The target is an RNA polymerase sigma factor from Lachnospiraceae, possibly a single domain of it. The binding site is largely helical and combines charged and hydrophobic side chains. The binder is a 120-residue nanobody, numbered sequentially along its chain rather than by an antibody scheme. All structures and effects described here are computed, not measured by experiment.

Target sequence: MAEEEKLLMRLKNRKRNAIDEAIEVYTPYLSTVLYNMLGNRLPKEDIEEILSDVFVTLWKNADTIDLEKGTLRAYLAAVARNFALKN

Starting nanobody: QVQLQESGGGLVQPGGSLRLSCAASGSISSILRSGWYRQTPGNQRELVATIRSGGDTRYADSLKGRFTISRENAENTVYLQMNSLKPEDTAIYYCKYLILDDDDDLDLYWGQGTQVTVSS

Predicted structure:
Amino acid sequence: MAEEEKLLMRLKNRKRNAIDEAIEVYTPYLSTVLYNMLGNRLPKEDIEEILSDVFVTLWKNADTIDLEKGTLRAYLAAVARNFALKN
Amino acid sequence: QVQLQESGGGLVQPGGSLRLSCAASGSISSILRSGWYRQTPGNQRELVATIRSGGDTRYADSLKGRFTISRENAENTVYLQMNSLKPEDTAIYYCKYLILDDDDDLDLYWGQGTQVTVSS
Repeated sequence: MAEEEKLLMRLKNRKRNAIDEAIEVYTPYLSTVLYNMLGNRLPKEDIEEILSDVFVTLWKNADTIDLEKGTLRAYLAAVARNFALKN
Repeated sequence: QVQLQESGGGLVQPGGSLRLSCAASGSISSILRSGWYRQTPGNQRELVATIRSGGDTRYADSLKGRFTISRENAENTVYLQMNSLKPEDTAIYYCKYLILDDDDDLDLYWGQGTQVTVSS
């Protein structure tokens, strides 16, 4: 909500501590999303690798994210799903 | 620019030990995560261990108890202590870093790999 808007604004402004905060805030949520999607059939270590790719994507594409079309959580979940399905 | 330098591999007998090192250098603002992977011929790289900036570690379940990841922040170096080595641990070991550099680029960096051979 407002917290996501503030965080995304800081990411768009390339504030270096914003990516650390995004990792802390969204890792538990995204881990749950990936765990529910994969049915706990993959080692926890594979989830950590997908998360790394998700946060690289967030950092590189922050300028394109539009919260009028959805939430930051929904964006990140979609990115995570796409990485999980590629492998 | 970021460069990774791996070292510490080699030939060891079963039951022996090795300590791998991977030093990161260059324009580094922060290291968010580092880890070790290994690859045998004909297979994909598999995770061995990771360590996050806050110190949290994770290990592949099959290697738990034999391998220890650690980190020296002052030297931007991550270590893998490998004990009780078995022939099945024979592989090329790669370090991997998630680094935010001084130019605001966040990316993954791989080492060149170091061979570990466990043979009687």

Each variant is made from, and compared with, the best design so far, termed the baseline. Substitutions always refer to the binder.

## Variant 1: D107Y

D107, in CDR3, forms a salt bridge with target K60. The bottom line on D107Y is poorer predicted binding, and the baseline stands. The variant has no reliable pose, but a bulky, uncharged ring may suit this position less well than a small acid.

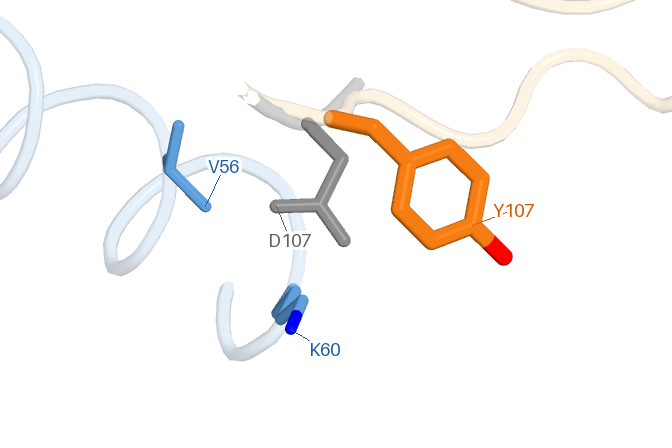
D107Y near target V56 and K60, with the old side chain in gray, the new one in orange and target residues in blue. Throughout, dashed lines are the polar contacts of just the one model drawn; some don't hold up in repeat predictions, and the text doesn't count them.

## Variant 2: L98F

L98, also in CDR3, only grazes target V56. After L98F, the binder is expected to lose affinity, so leucine stays. The complex cannot be modelled with confidence; there may be too little room for an aromatic ring.

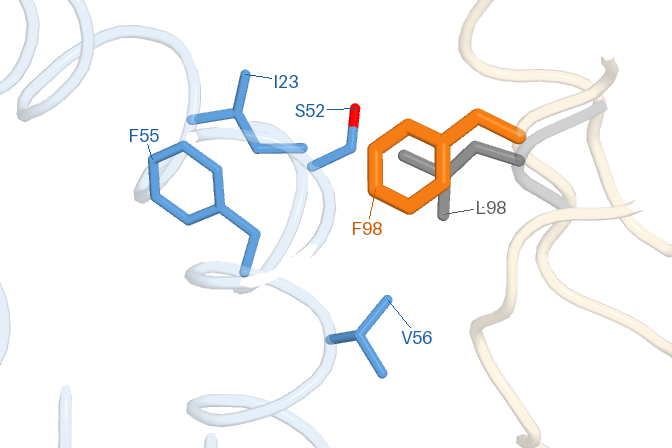
L98F with target I23, S52, F55 and V56.

## Variant 3: G54R

G54, in CDR2, makes no consistent contact with the target. Computationally, the binder carrying G54R binds more favorably and becomes the baseline. The arginine forms a salt bridge with target D20 and packs against E24, which also pairs with binder R52. Reaching this acidic patch apparently outweighs the costs: binder D56 now lies near the like charge of E24, and binder D101 and D107 lose their bonds to target R16 and K60, respectively.

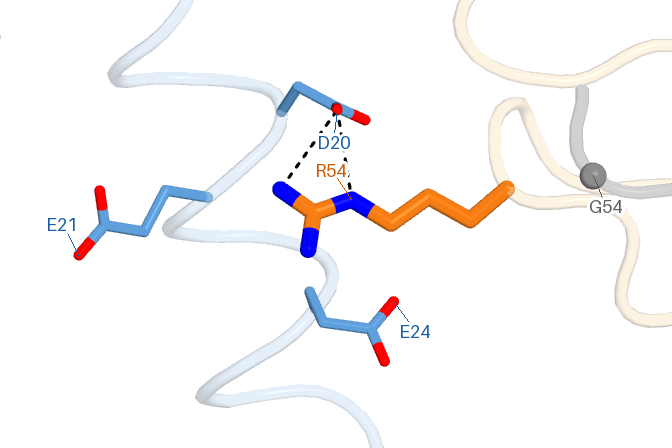
G54R with target D20, E21 and E24.

## Variant 4: T50V

T50, in CDR2, likewise has no stable target contact. For T50V, the prediction is improved binding, and the substitution is kept. Valine lightly touches target E48, while binder R52 moves its salt bridge from target E24 to E48. Exchanging a hydroxyl for a methyl group may better suit the aliphatic stem of E48, although so light a contact is only a partial explanation.

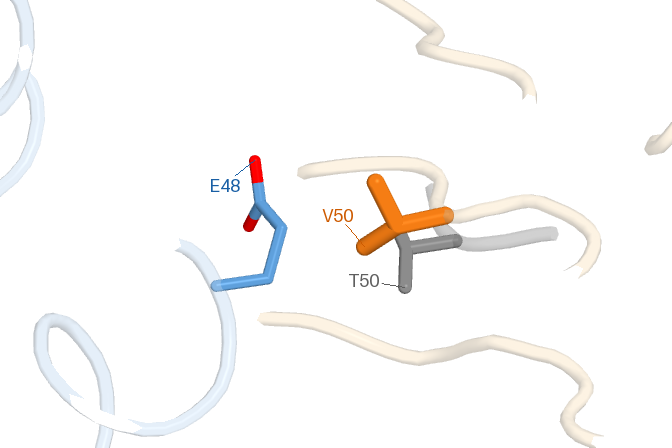
T50V with target E48.

## Variant 5: R58I/L100V

R58, in CDR2, forms a salt bridge with target E48, and L100, in CDR3, packs against target R16 and W59. After R58I/L100V, the binder shows a large predicted loss in affinity, and both substitutions are discarded. No dependable pose emerges. Removing the charge pair or shortening the hydrophobic side chain could each be responsible.

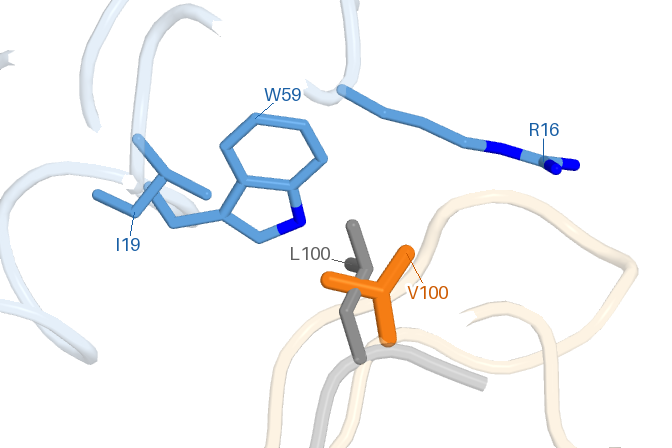
L100V with target R16, I19 and W59.

## Variant 6: L106G

L106, in CDR3, rests on a hydrophobic patch formed by target I19, V56 and W59. In the model, the binder carrying L106G binds far less favorably, and leucine is retained. The pose is uncertain, but glycine presumably leaves the patch uncovered and makes the loop more flexible.

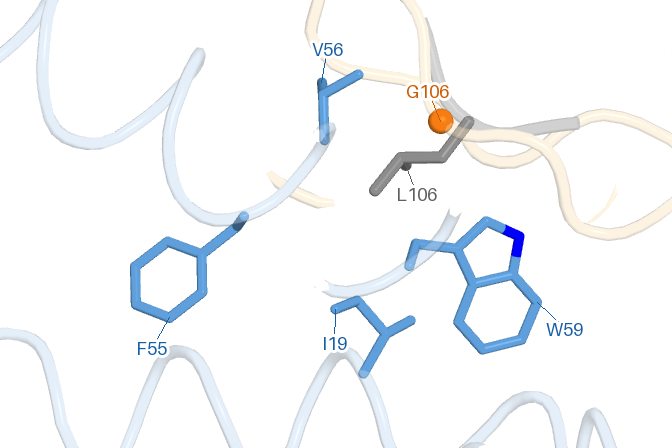
L106G overlaid on the baseline's pose, with target I19, F55, V56 and W59.

## Variant 7: L32W/V50F/L106R

L32, in CDR1, packs against target I19, D20 and I23; V50 grazes target E48; and L106 covers the hydrophobic patch. The net result of L32W/V50F/L106R is much poorer predicted binding, so the baseline is unchanged. No convincing pose is found. The two aromatic rings may crowd the interface, and arginine brings charge to a nonpolar surface, but these effects cannot be separated.

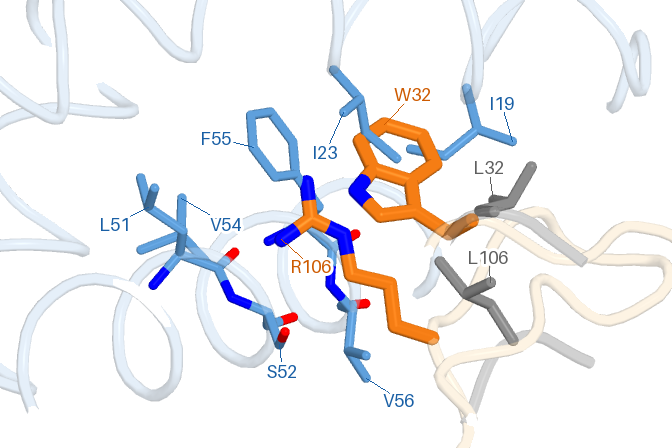
L32W and L106R overlaid on the baseline's pose, with target I19, I23, L51, S52, V54, F55 and V56.

## Variant 8: R52Q

Binder R52, in CDR2, forms a salt bridge with target E48. After R52Q, predicted affinity is about level with the baseline, and the substitution is not adopted. Glutamine brushes target I23 and T27, and framework Y37 loses its packing on target E49. The bridge seems dispensable, perhaps because binder R33 and R58 also pair with E48.

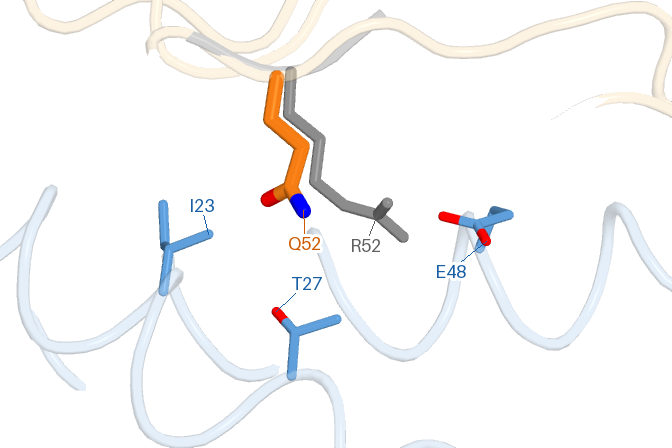
R52Q with target I23, T27 and E48.

## Variant 9: R54G

R54 pairs with target D20 and packs against E24. Computationally, the binder carrying R54G binds less favorably, so arginine stays. Glycine makes no lasting contact, and binder L32 loses its packing on D20. Binder A60 regains target E45 and binder D107 regains target K60, but these contacts apparently cannot replace the hold on the acidic patch.

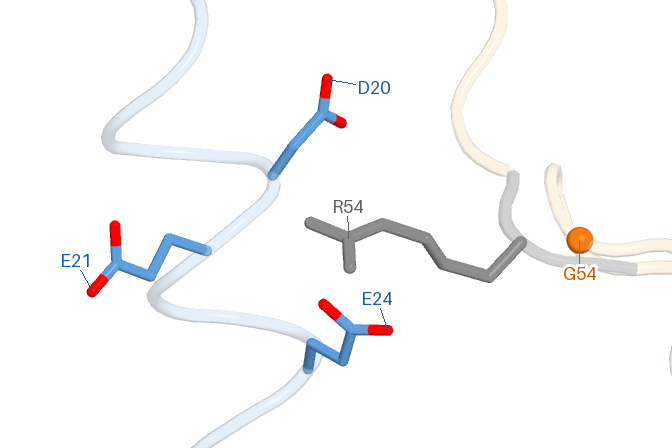
R54G with target D20, E21 and E24.

## Variant 10: L32I/R54Y/L108Y

L32 packs on target I19, D20 and I23, R54 engages target D20 and E24, and L108, in CDR3, lies against target S52. Overall, L32I/R54Y/L108Y gives poorer predicted binding and is set aside.

Y54 packs on target D20 and E24 and hydrogen-bonds to the backbone of D20 and E21, while Y108 keeps the S52 contact and adds hydrogen bonds to target D53. Binder R33 and L98 also gain contacts. However, I32 only skims its three partners, the salt bridge from position 54 is gone, and binder L106 leaves target I19. Looser hydrophobic packing and the lost charge may outweigh the additions, though no single substitution can be blamed.

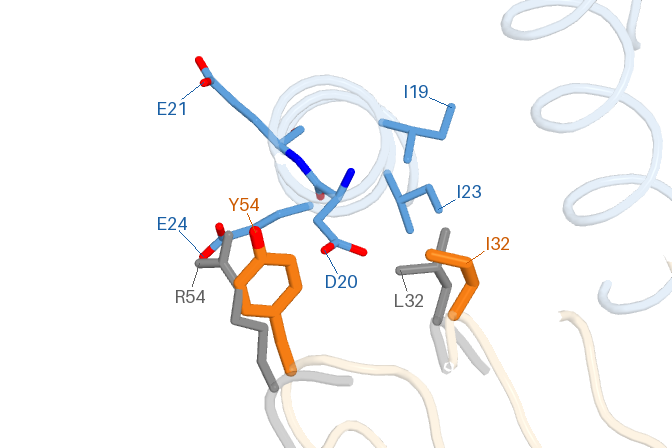
R54Y and L32I with target I19, D20, E21, I23 and E24.

## Variant 11: L32N

In the baseline, L32 lies against target I19, D20 and I23. After L32N, the binder is expected to lose a great deal of affinity, and leucine remains. The variant cannot be placed reliably. Asparagine is close to leucine in size, which suggests that its polar amide is a poor partner for the two isoleucines.

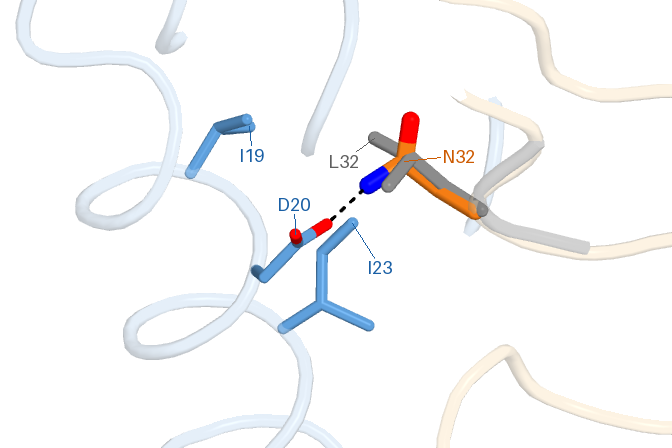
L32N with target I19, D20 and I23.

## Variant 12: D102E

D102, in CDR3, hydrogen-bonds through its backbone to target R16. The binder carrying D102E is computed to bind comparably to the baseline, which is kept. Glutamate makes the same bond, and a main-chain contact is probably indifferent to one extra side-chain methylene.

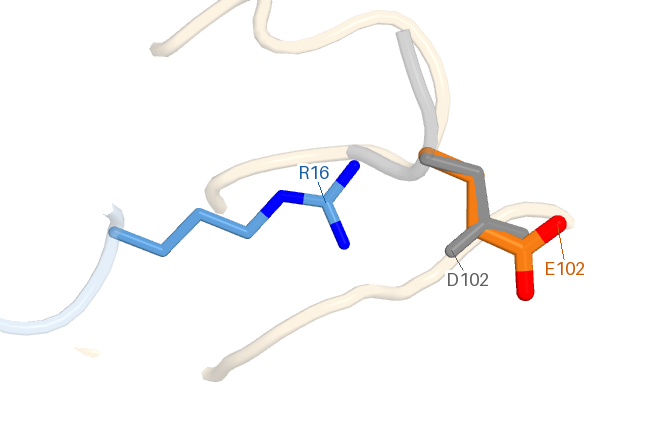
D102E with target R16.

## Variant 13: R52T

Binder R52 still pairs with target E48. The bottom line on R52T is improved predicted binding, and this variant becomes the baseline. Threonine makes only marginal contact with target E24, while binder R33 loses its hydrogen bond to target S52 and binder K96 its salt bridge with target E49. These contacts do not explain the gain. Since glutamine was neutral, a compact side chain may matter more than removal of the charge.

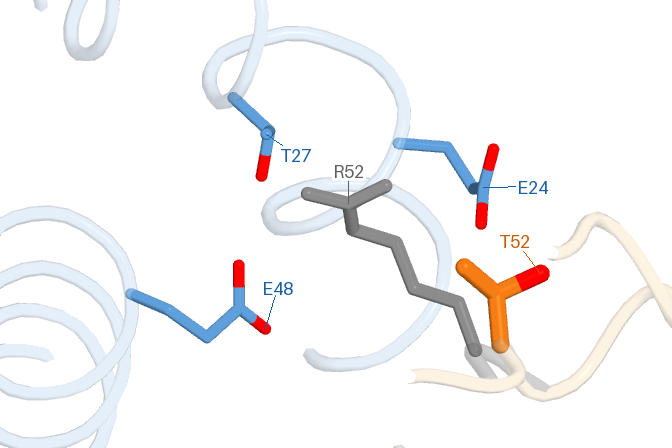
R52T with target E24, T27 and E48.

## Variant 14: R54G

With T52 in place, binder R54 forms salt bridges with both target D20 and E24. After R54G in this background, predicted affinity falls, and arginine is retained. Glycine again has no persistent contact, supporting the inference that this position needs a side chain that reaches the acidic patch.

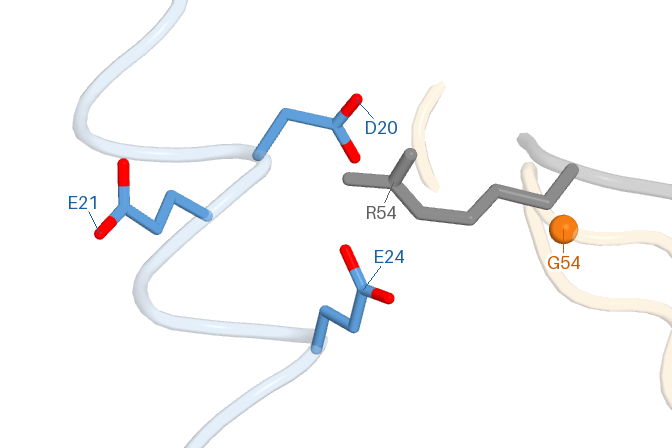
R54G in the T52 background, with target D20, E21 and E24.

## Variant 15: S29A/R33I

In CDR1, S29 hydrogen-bonds to and packs against target R16, while R33 packs and forms a salt bridge with target E48. Computationally, the binder carrying S29A/R33I binds more favorably, and both substitutions are carried forward. A29 keeps the packing on R16, and I33 lightly touches target I23 and S52. Binder Y37 gains packing on target E45, and binder D104 on target W59. Trading polar bonds for nonpolar surface may let the binder seat more closely, but neither substitution is tested alone.

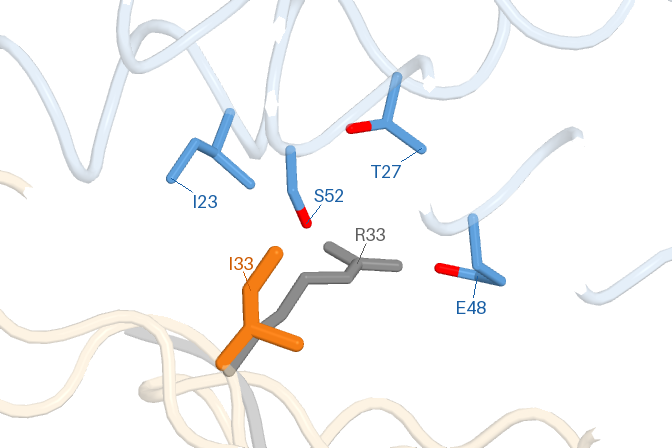
R33I with target I23, T27, E48 and S52.

## Variant 16: D107I

By this stage D107 has no salt bridge and only grazes target V56. For D107I, the prediction is poorer binding, so aspartate stays. Isoleucine finds no steady partner, binder D104 loses its packing on target W59, and framework E46 comes up against the like charge of target E45. As tyrosine was also unfavorable, aspartate may help by supporting the loop's shape or remaining solvated.

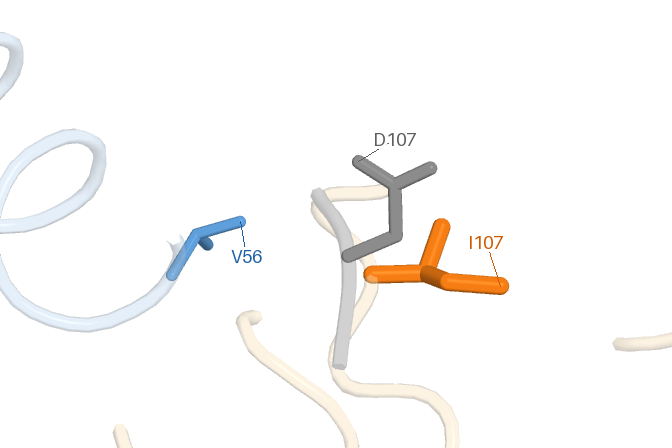
D107I with target V56.

## Variant 17: D56S/L106I/L108N

Binder D56, in CDR2, has no consistent contact; L106 packs on target I19, V56 and W59; and L108 rests on target S52. After D56S/L106I/L108N, the binder shows a predicted gain in affinity, and all three substitutions are kept.

S56 hydrogen-bonds to target E24, I106 packs on target V56, W59 and K60, and N108 hydrogen-bonds to target S52. Binder T52 also bonds to E24, and binder I33 settles against target I23. Binder R54 gains packing on target E21 but loses its salt bridge with target D20, and binder L32 also loses contact with D20. Replacing an acid near E24 with a hydrogen-bond donor plausibly helps, although the individual contributions are unresolved.

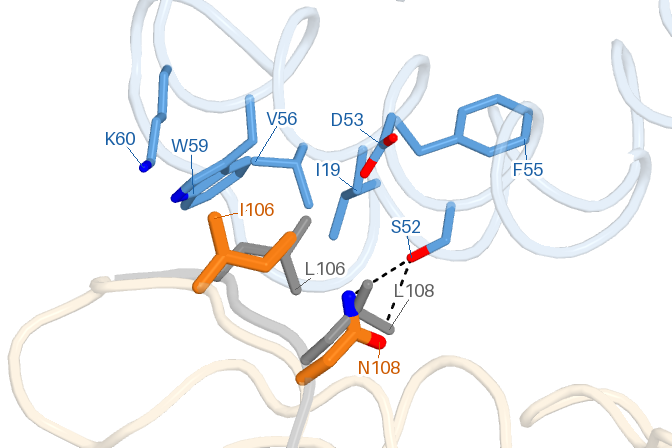
L106I and L108N with target I19, S52, D53, F55, V56, W59 and K60.

## The resulting design

The best design is variant 17, which carries S29A/R33I/T50V/R52T/G54R/D56S/L106I/L108N. It is predicted to bind far better than the starting nanobody, with a confidently modelled interface.

Final sequence: QVQLQESGGGLVQPGGSLRLSCAASGSIASILISGWYRQTPGNQRELVAVITSRGSTRYADSLKGRFTISRENAENTVYLQMNSLKPEDTAIYYCKYLILDDDDDIDNYWGQGTQVTVSS

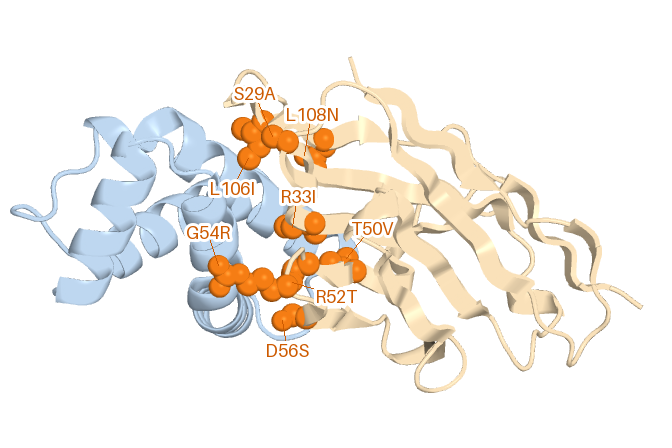
The final complex, with the target in pale blue, the binder in pale orange and side chains that differ from the start as orange spheres.

The predictions favor aliphatic side chains over the target's hydrophobic surface: leucine at binder position 32 against I19 and I23, and leucine or isoleucine at 106 against V56 and W59. At the target's acidic patch of D20, E21 and E24, they favor arginine at 54, flanked by small hydroxyl-bearing residues at 52, 53 and 56. Beside target E48, they favor valine at 50.

Binder R58, paired with target E48, and L100, packed on target R16 and W59, appear worth preserving, although they were only changed together. Binder D104 and framework D61 add modelled salt bridges with target R16 and K44, respectively. More charge pairs are not always better, since the arginines at 33 and 52 both prove replaceable. The substitutions to avoid, according to the predictions, are asparagine at 32, glycine at 54 or 106, phenylalanine at 98, and tyrosine or isoleucine in place of the aspartate at 107.